# A minibinder against an anaerobic ribonucleoside-triphosphate reductase-activating protein

Target sequence: MLKYAGIIPDSTVDGPGIRTVIFMQGCIHDCPGCHNPQTHDINEGEEITPRELAKMVLQNLKSNHAGLTLSGGDPFLQDEELCEMLEFVKKRMPDLNIWAYTGYLFDEIKDSPMLKYLDVVVDGPFIMAKKSLKLIYCGSANQRLIDVKKTLAEGKIIELKVDRQGRIL

Starting binder sequence: MKDLKELLKIAEKLATGNASLEELKKYEKISEKYMKKNGMKILKNEEDRNIFLAALEVEDEILNRIEELEAALQ

In silico complex, binder last:
């Protein structure tokens, strides 16, 4: 069973383009000033099977969607169950772009089985002192946009390159 | 079109209670192959998108039925 807090079918603020966003329930990072404090308690939120969540994602997809984003608390707390969901999705939509937000640093999650389903990980805790509304796709300057496929292929962290408009170079 | 015709044939058998475990597993394979072949492009045409959505609903019933039949074999 997965725990999630909500789904936004058409978000413009959680990665490039219009994306479906799943807010996962549960987080242990307790970042001061977190934007989603309601997603921290693992005992709250809704229960759903991986298959039902995958079906909801696929049913919501439209031709103008750029991808799927996993956010909320921290998706990596449920990474094994999310692998089942993402496998179902990718077998039916192999070209779907998938992003995930995490408060972990990449080195802490580099062995997670979920990484093979992801295109980009935005890693690092939210740090209020480094907050800037001018940042693209990040809440604070310490966070990184990690190109997961290149990083895994090369064995070192490769960051995504974006321009000031958020276009991926 | 052969894949779509075969999917519809098995779905009809499911609706009348006559689909075998082998036929249900065949449906899942053909359905997955159909969706995978097109990817996100299936969403650009309204007719194809409607077929995709219908296939997802039938696939859910197929998977539930497979689970029932496999449990009965234990």
């Amino acid at each position: 069973m997965l725990k999630y807090a909500g789904i936004i079918p058409d978000s413009t603020v959680d990665g490039p383009g219009i994306r479906t966003v799943i807010f996962m329930q549960g987080c242990i990072h307790d970042c001061p000033g977190c934007h989603n404090p309601q997603t921290h308690d693992i005992n709250e939120g809704e229960e759903i099977t991986p298959r039902e969540l995958a079906k909801m994602v696929l049913q919501n997809l439209k031709s103008n969607h750029a991808g799927l984003t996993l956010s909320g608390g921290d998706p990596f707390l449920q990474d094994e169950e999310l692998c089942e969901m993402l496998e179902f999705v990718k077998k039916r939509m192999p070209d779907l772009n998938i992003w995930a937000y995490t408060g972990y640093l990449f080195d802490e999650i580099k062995d997670s089985p979920m990484l093979k389903y992801l295109d980009v990980v935005v890693d690092g805790p939210f740090i209020m002192a480094k907050k800037s509304l001018k940042l693209i796709y990040c809440g604070s300057a310490n966070q990184r946009l990690i190109d997961v496929k290149k990083t895994l292929a090369e064995g070192k962290i490769i960051e995504l390159k974006v321009d000031r408009q958020g276009r991926i170079l | 079109m052969k894949d779509l015709k075969e999917l519809l044939k098995i779905a009809e058998k499911l609706a009348t209670g006559n689909a075998s475990l082998e036929e249900l597993k065949k449906y899942e394979k053909i359905s997955e192959k159909y969706m995978k072949k097109n990817g996100m492009k299936i969403l650009k045409n309204e007719e194809d998108r409607n077929i995709f959505l219908a296939a997802l609903e039938v696939e859910d019933e197929i998977l539930n039925r497979i689970e029932e039949l496999e449990a009965a074999l234990q």

The target was the anaerobic ribonucleoside-triphosphate reductase-activating protein from Bacillota, and the binder was a 74-residue minibinder. Every structure and binding effect described here was a computational prediction, not a measurement.

The site comprised two helical stretches of the target, one bearing R51, K55, L58 and Q59 and the other F88, K91 and R92, with the loops that followed them, L61 to S63 and M93 to L96. Helix 2 of the starting binder lay along target K91, R92 and both loops. Helix 3 set F52 and L56 against target L58 and turned several acidic residues toward target R51, K55 and R92. Each design made one replacement in the incumbent, the best binder up to that point.

## The M93 loop and the R51/K55 patch

Carrying G39->A, the binder was predicted to attach less firmly. In helix 2, G39 had only grazed target R92, M93, P94 and D95, and alanine grazed just the first two. Next door, binder M40 lost its packing on target M93 and D95 and its backbone hydrogen bond to D95, while binder R49 picked up target K62. Even a methyl group seemed enough to disturb the fit against this loop.

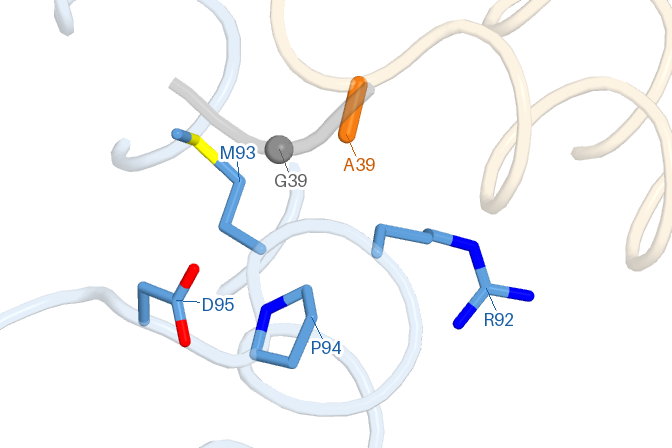
G39->A beside target R92, M93, P94 and D95, with the old side chain gray, the new one orange and target residues blue. Throughout, dashed lines are the polar contacts of just the one model drawn; the text counts only contacts that most of the models share.

With D60->Q applied in helix 3, modelled binding was reduced. The aspartate had formed salt bridges with target R51 and K55, whereas the neutral glutamine merely brushed K55. Binder L63 also lost target F88, and binder N64 lost its hydrogen bond to R51. A negative charge between the two basic residues probably helped hold this stretch of helix in place.

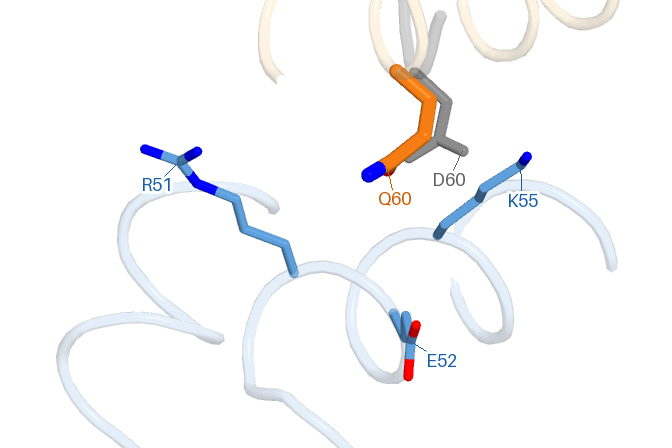
D60->Q with target R51, E52 and K55.

The predicted interaction between the target and the M40->V variant suffered. Like methionine, valine lay against target M93, D95 and L96 and made the backbone hydrogen bond to D95. The only contact lost was between binder L43 and target S63. The shorter, beta-branched side chain may have fitted the loop less well or suited the helix less.

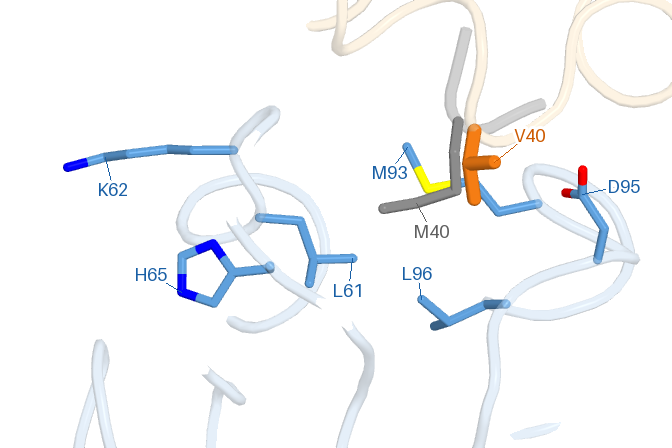
M40->V among target residues including M93, D95 and L96.

For M40->I, the computed outcome was a loss of affinity. Isoleucine kept target M93 and D95, including the backbone hydrogen bond, but did not reach L96, and binder L43 again lost target S63. Taken with valine, this suggested that the flexible, unbranched shape of methionine mattered beyond its hydrophobicity.

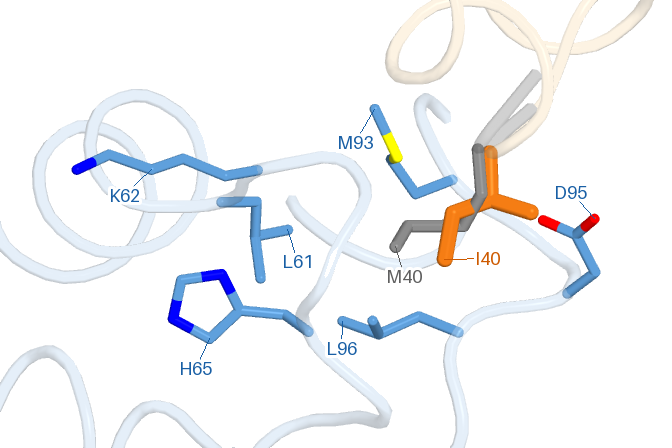
M40->I with target L61, K62, H65, M93, D95 and L96.

## Helix 2 along K91, R92 and the L61 loop

With E32->A in place, the binder roughly matched the incumbent in predicted binding. E32 had rested on target K91 and formed a salt bridge with R92; alanine touched both but could not pair charges. The bridge appeared dispensable here, or the strong helical preference of alanine offset its loss. The starting binder remained the incumbent.

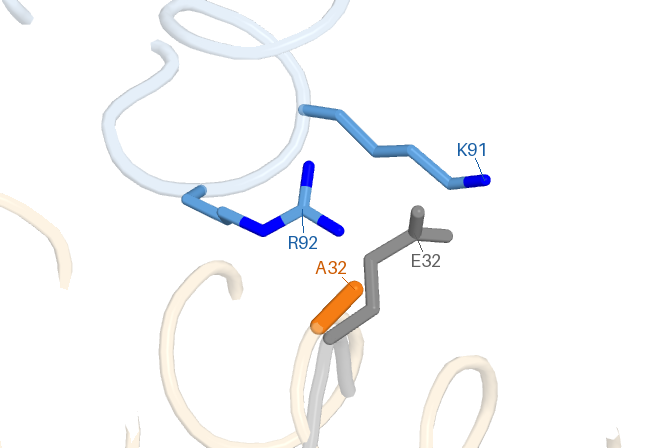
E32->A opposite target K91 and R92.

Carrying K36->R, the binder was expected to hold the target more firmly. Lysine had contacted only target P94. Arginine kept that contact and added K91, while binder E32 gained packing against target R92. The broader guanidinium group presumably covered more of the place where the target helix turned into a loop, without altering the charge. This design became the incumbent, and R36 was carried forward.

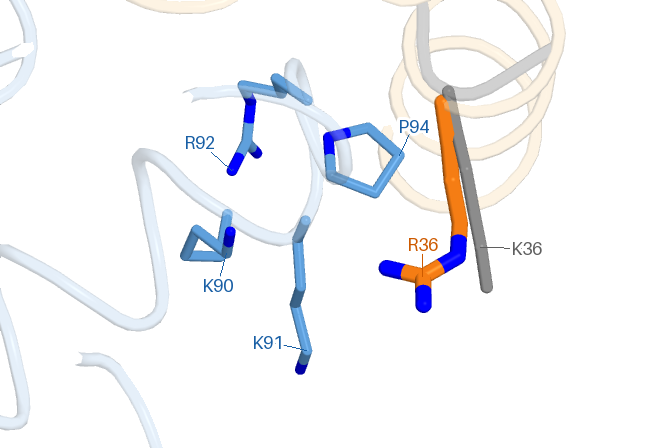
K36->R near target K90, K91, R92 and P94.

Once L43->F was applied, predicted binding weakened. Phenylalanine met the same target residues as leucine: L61, K62, S63 and M93. New contacts appeared nearby, from binder I42 to target A66 and L96 and from binder R49 to target K62. However, binder M40 lost target M93 and L96 and its backbone hydrogen bond to D95. The larger ring apparently unseated M40, and the added contacts did not compensate.

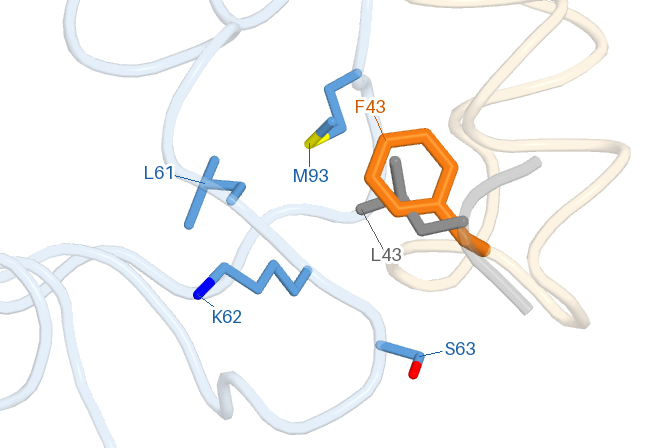
L43->F against target L61, K62, S63 and M93.

The modelled interaction of the E32->Q variant with the target suffered badly. Glutamine still lay against target K91 and R92 but lost the salt bridge to R92. That loss alone was an incomplete explanation, since alanine had given up the same bridge at no evident cost. Alanine had been tried alongside binder K36, however, so the charge may have mattered more with R36 one turn away, or glutamine may have lacked the compensating helix stabilization of alanine.

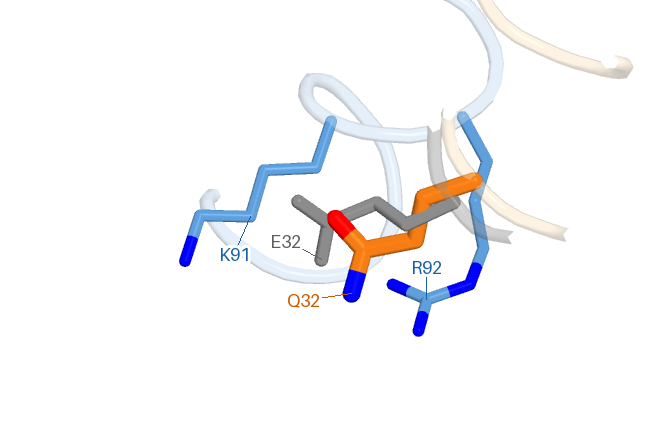
E32->Q with target K91 and R92.

## Helix 3 against R51 and L58

For N64->D, the prediction was essentially no change in affinity. A hydrogen bond to target R51 became a salt bridge, and a close approach of like charges between binder D60 and target E52 disappeared. R51 already had acidic partners in binder D60 and E67, so another perhaps added little. The replacement was not kept.

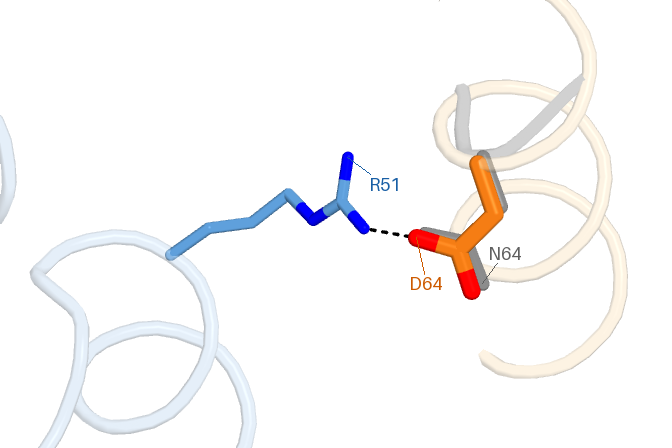
N64->D beside target R51.

With F52->V in place, the binder fell far below the incumbent in predicted binding. The phenylalanine ring had spanned target L58 and M93, linking the two halves of the site. The variant could not be placed reliably on the target, so its contacts were unknown. Valine was probably too small to fill this hydrophobic centre.

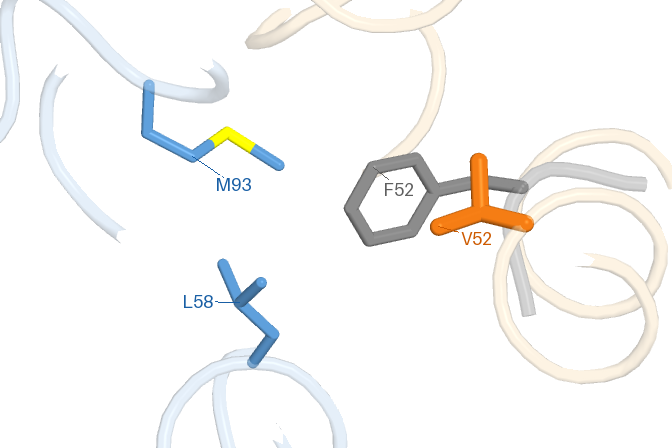
F52->V with target L58 and M93.

## Helix 2 and the surface from K91 to L96

Carrying E32->N, the binder was predicted to attach much less firmly. Asparagine still touched target R92 but lost both the salt bridge to it and the contact with K91. Both neutral amides had now fared poorly alongside binder R36, consistent with a need for the charge in that setting. The low helical propensity of asparagine may have added to the cost.

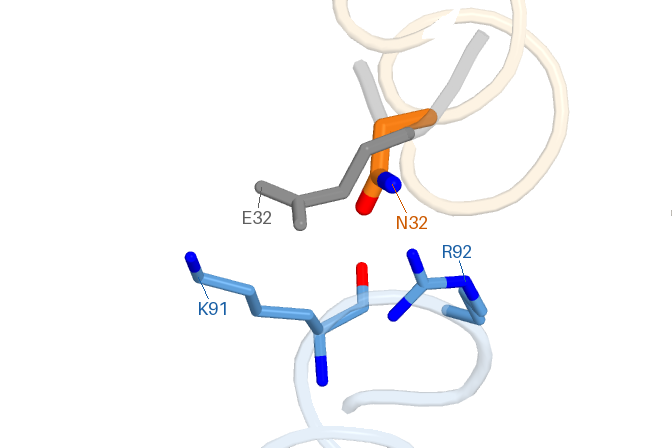
E32->N facing target K91 and R92.

With G39->M applied, computed binding was sharply reduced. Where glycine had skimmed target R92 through D95, methionine left the complex without a dependable arrangement. The cost had grown from alanine to methionine, which suggested that this position had little room for any side chain.

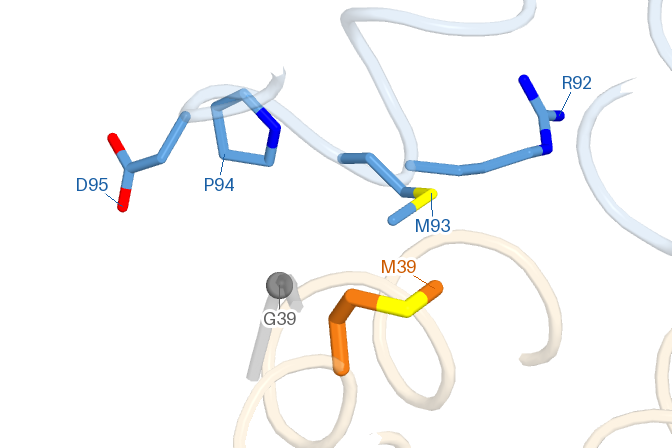
G39->M next to target R92, M93, P94 and D95.

The predicted interaction between the target and the S31->M variant benefited. Neither serine nor methionine made a lasting contact with the target, so the contacts did not explain the gain. Methionine favors helices more than serine does and might have steadied helix 2 or its packing within the binder. This design, carrying M31 with R36, became the incumbent.

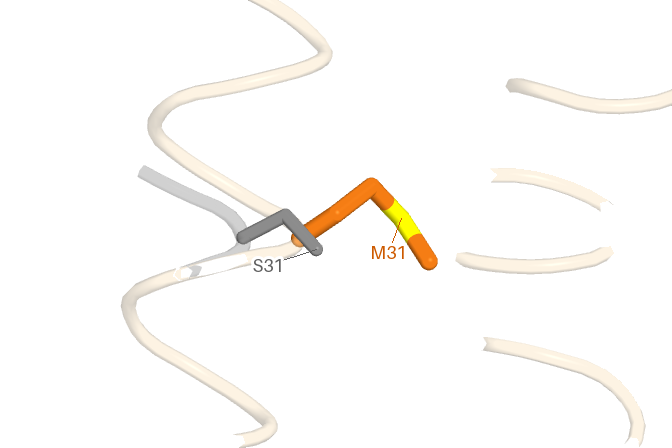
S31->M, with no target residue near enough to be drawn.

For I42->L, the predicted outcome was a large loss of affinity. Neither side chain touched the target consistently, yet binder M40 lost its contact with target L96. The change in branching may have shifted packing within the binder and displaced M40, although one lost contact hardly accounted for so large an effect.

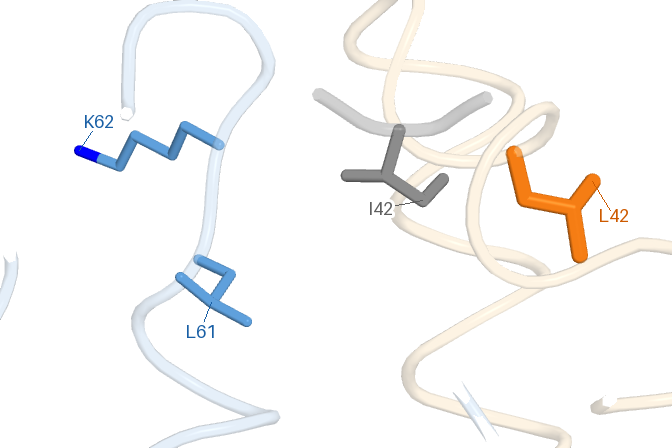
I42->L near target L61 and K62.

With M40->P in place, the binder was predicted to underperform the incumbent. Methionine had nestled against target M93, D95 and L96, whereas proline only skirted R92 and P94. Binder E32, L43 and F52 lost target K91, L61 and M93 respectively, while binder I42 gained target L61 and binder L56 gained target K55. Proline lacked the reach of methionine and restricted the backbone, which plausibly explained the spread of the changes.

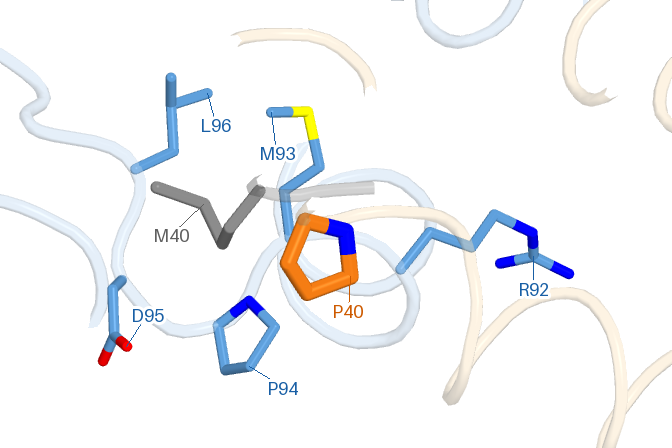
M40->P along target R92 to L96.

## The whole interface

The best design combined S31->M/K36->R and was predicted to bind far better than the starting binder.

Final binder sequence: MKDLKELLKIAEKLATGNASLEELKKYEKIMEKYMRKNGMKILKNEEDRNIFLAALEVEDEILNRIEELEAALQ

Its interface was modelled with confidence. Binder R36 formed a hydrogen bond to the backbone of target K91, and binder E28 joined E32 and E59 in salt bridges to target R92.

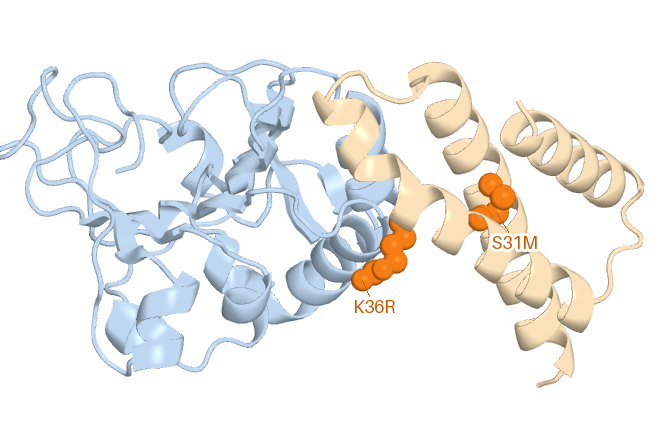
The final complex, with the target pale blue, the binder pale orange and the side chains changed by S31->M/K36->R as orange spheres.

The predictions favored a hydrophobic centre flanked by acidic residues. At the centre, they favored a large aromatic side chain at binder position 52 over target L58 and M93, a flexible methionine at 40 against target M93, D95 and L96, leucine at 43 and glycine at 39. On the flanks, they favored aspartate at 60 between target R51 and K55, glutamate at 32 facing target R92, and arginine at 36 reaching target K91. Away from direct contact, methionine at 31 and isoleucine at 42 were preferred.

They disfavored adding a side chain at binder position 39, shrinking 52, enlarging 43, placing beta-branched residues or proline at 40, and substituting neutral amides at 32 or 60. A further acid near target R51 brought no predicted gain.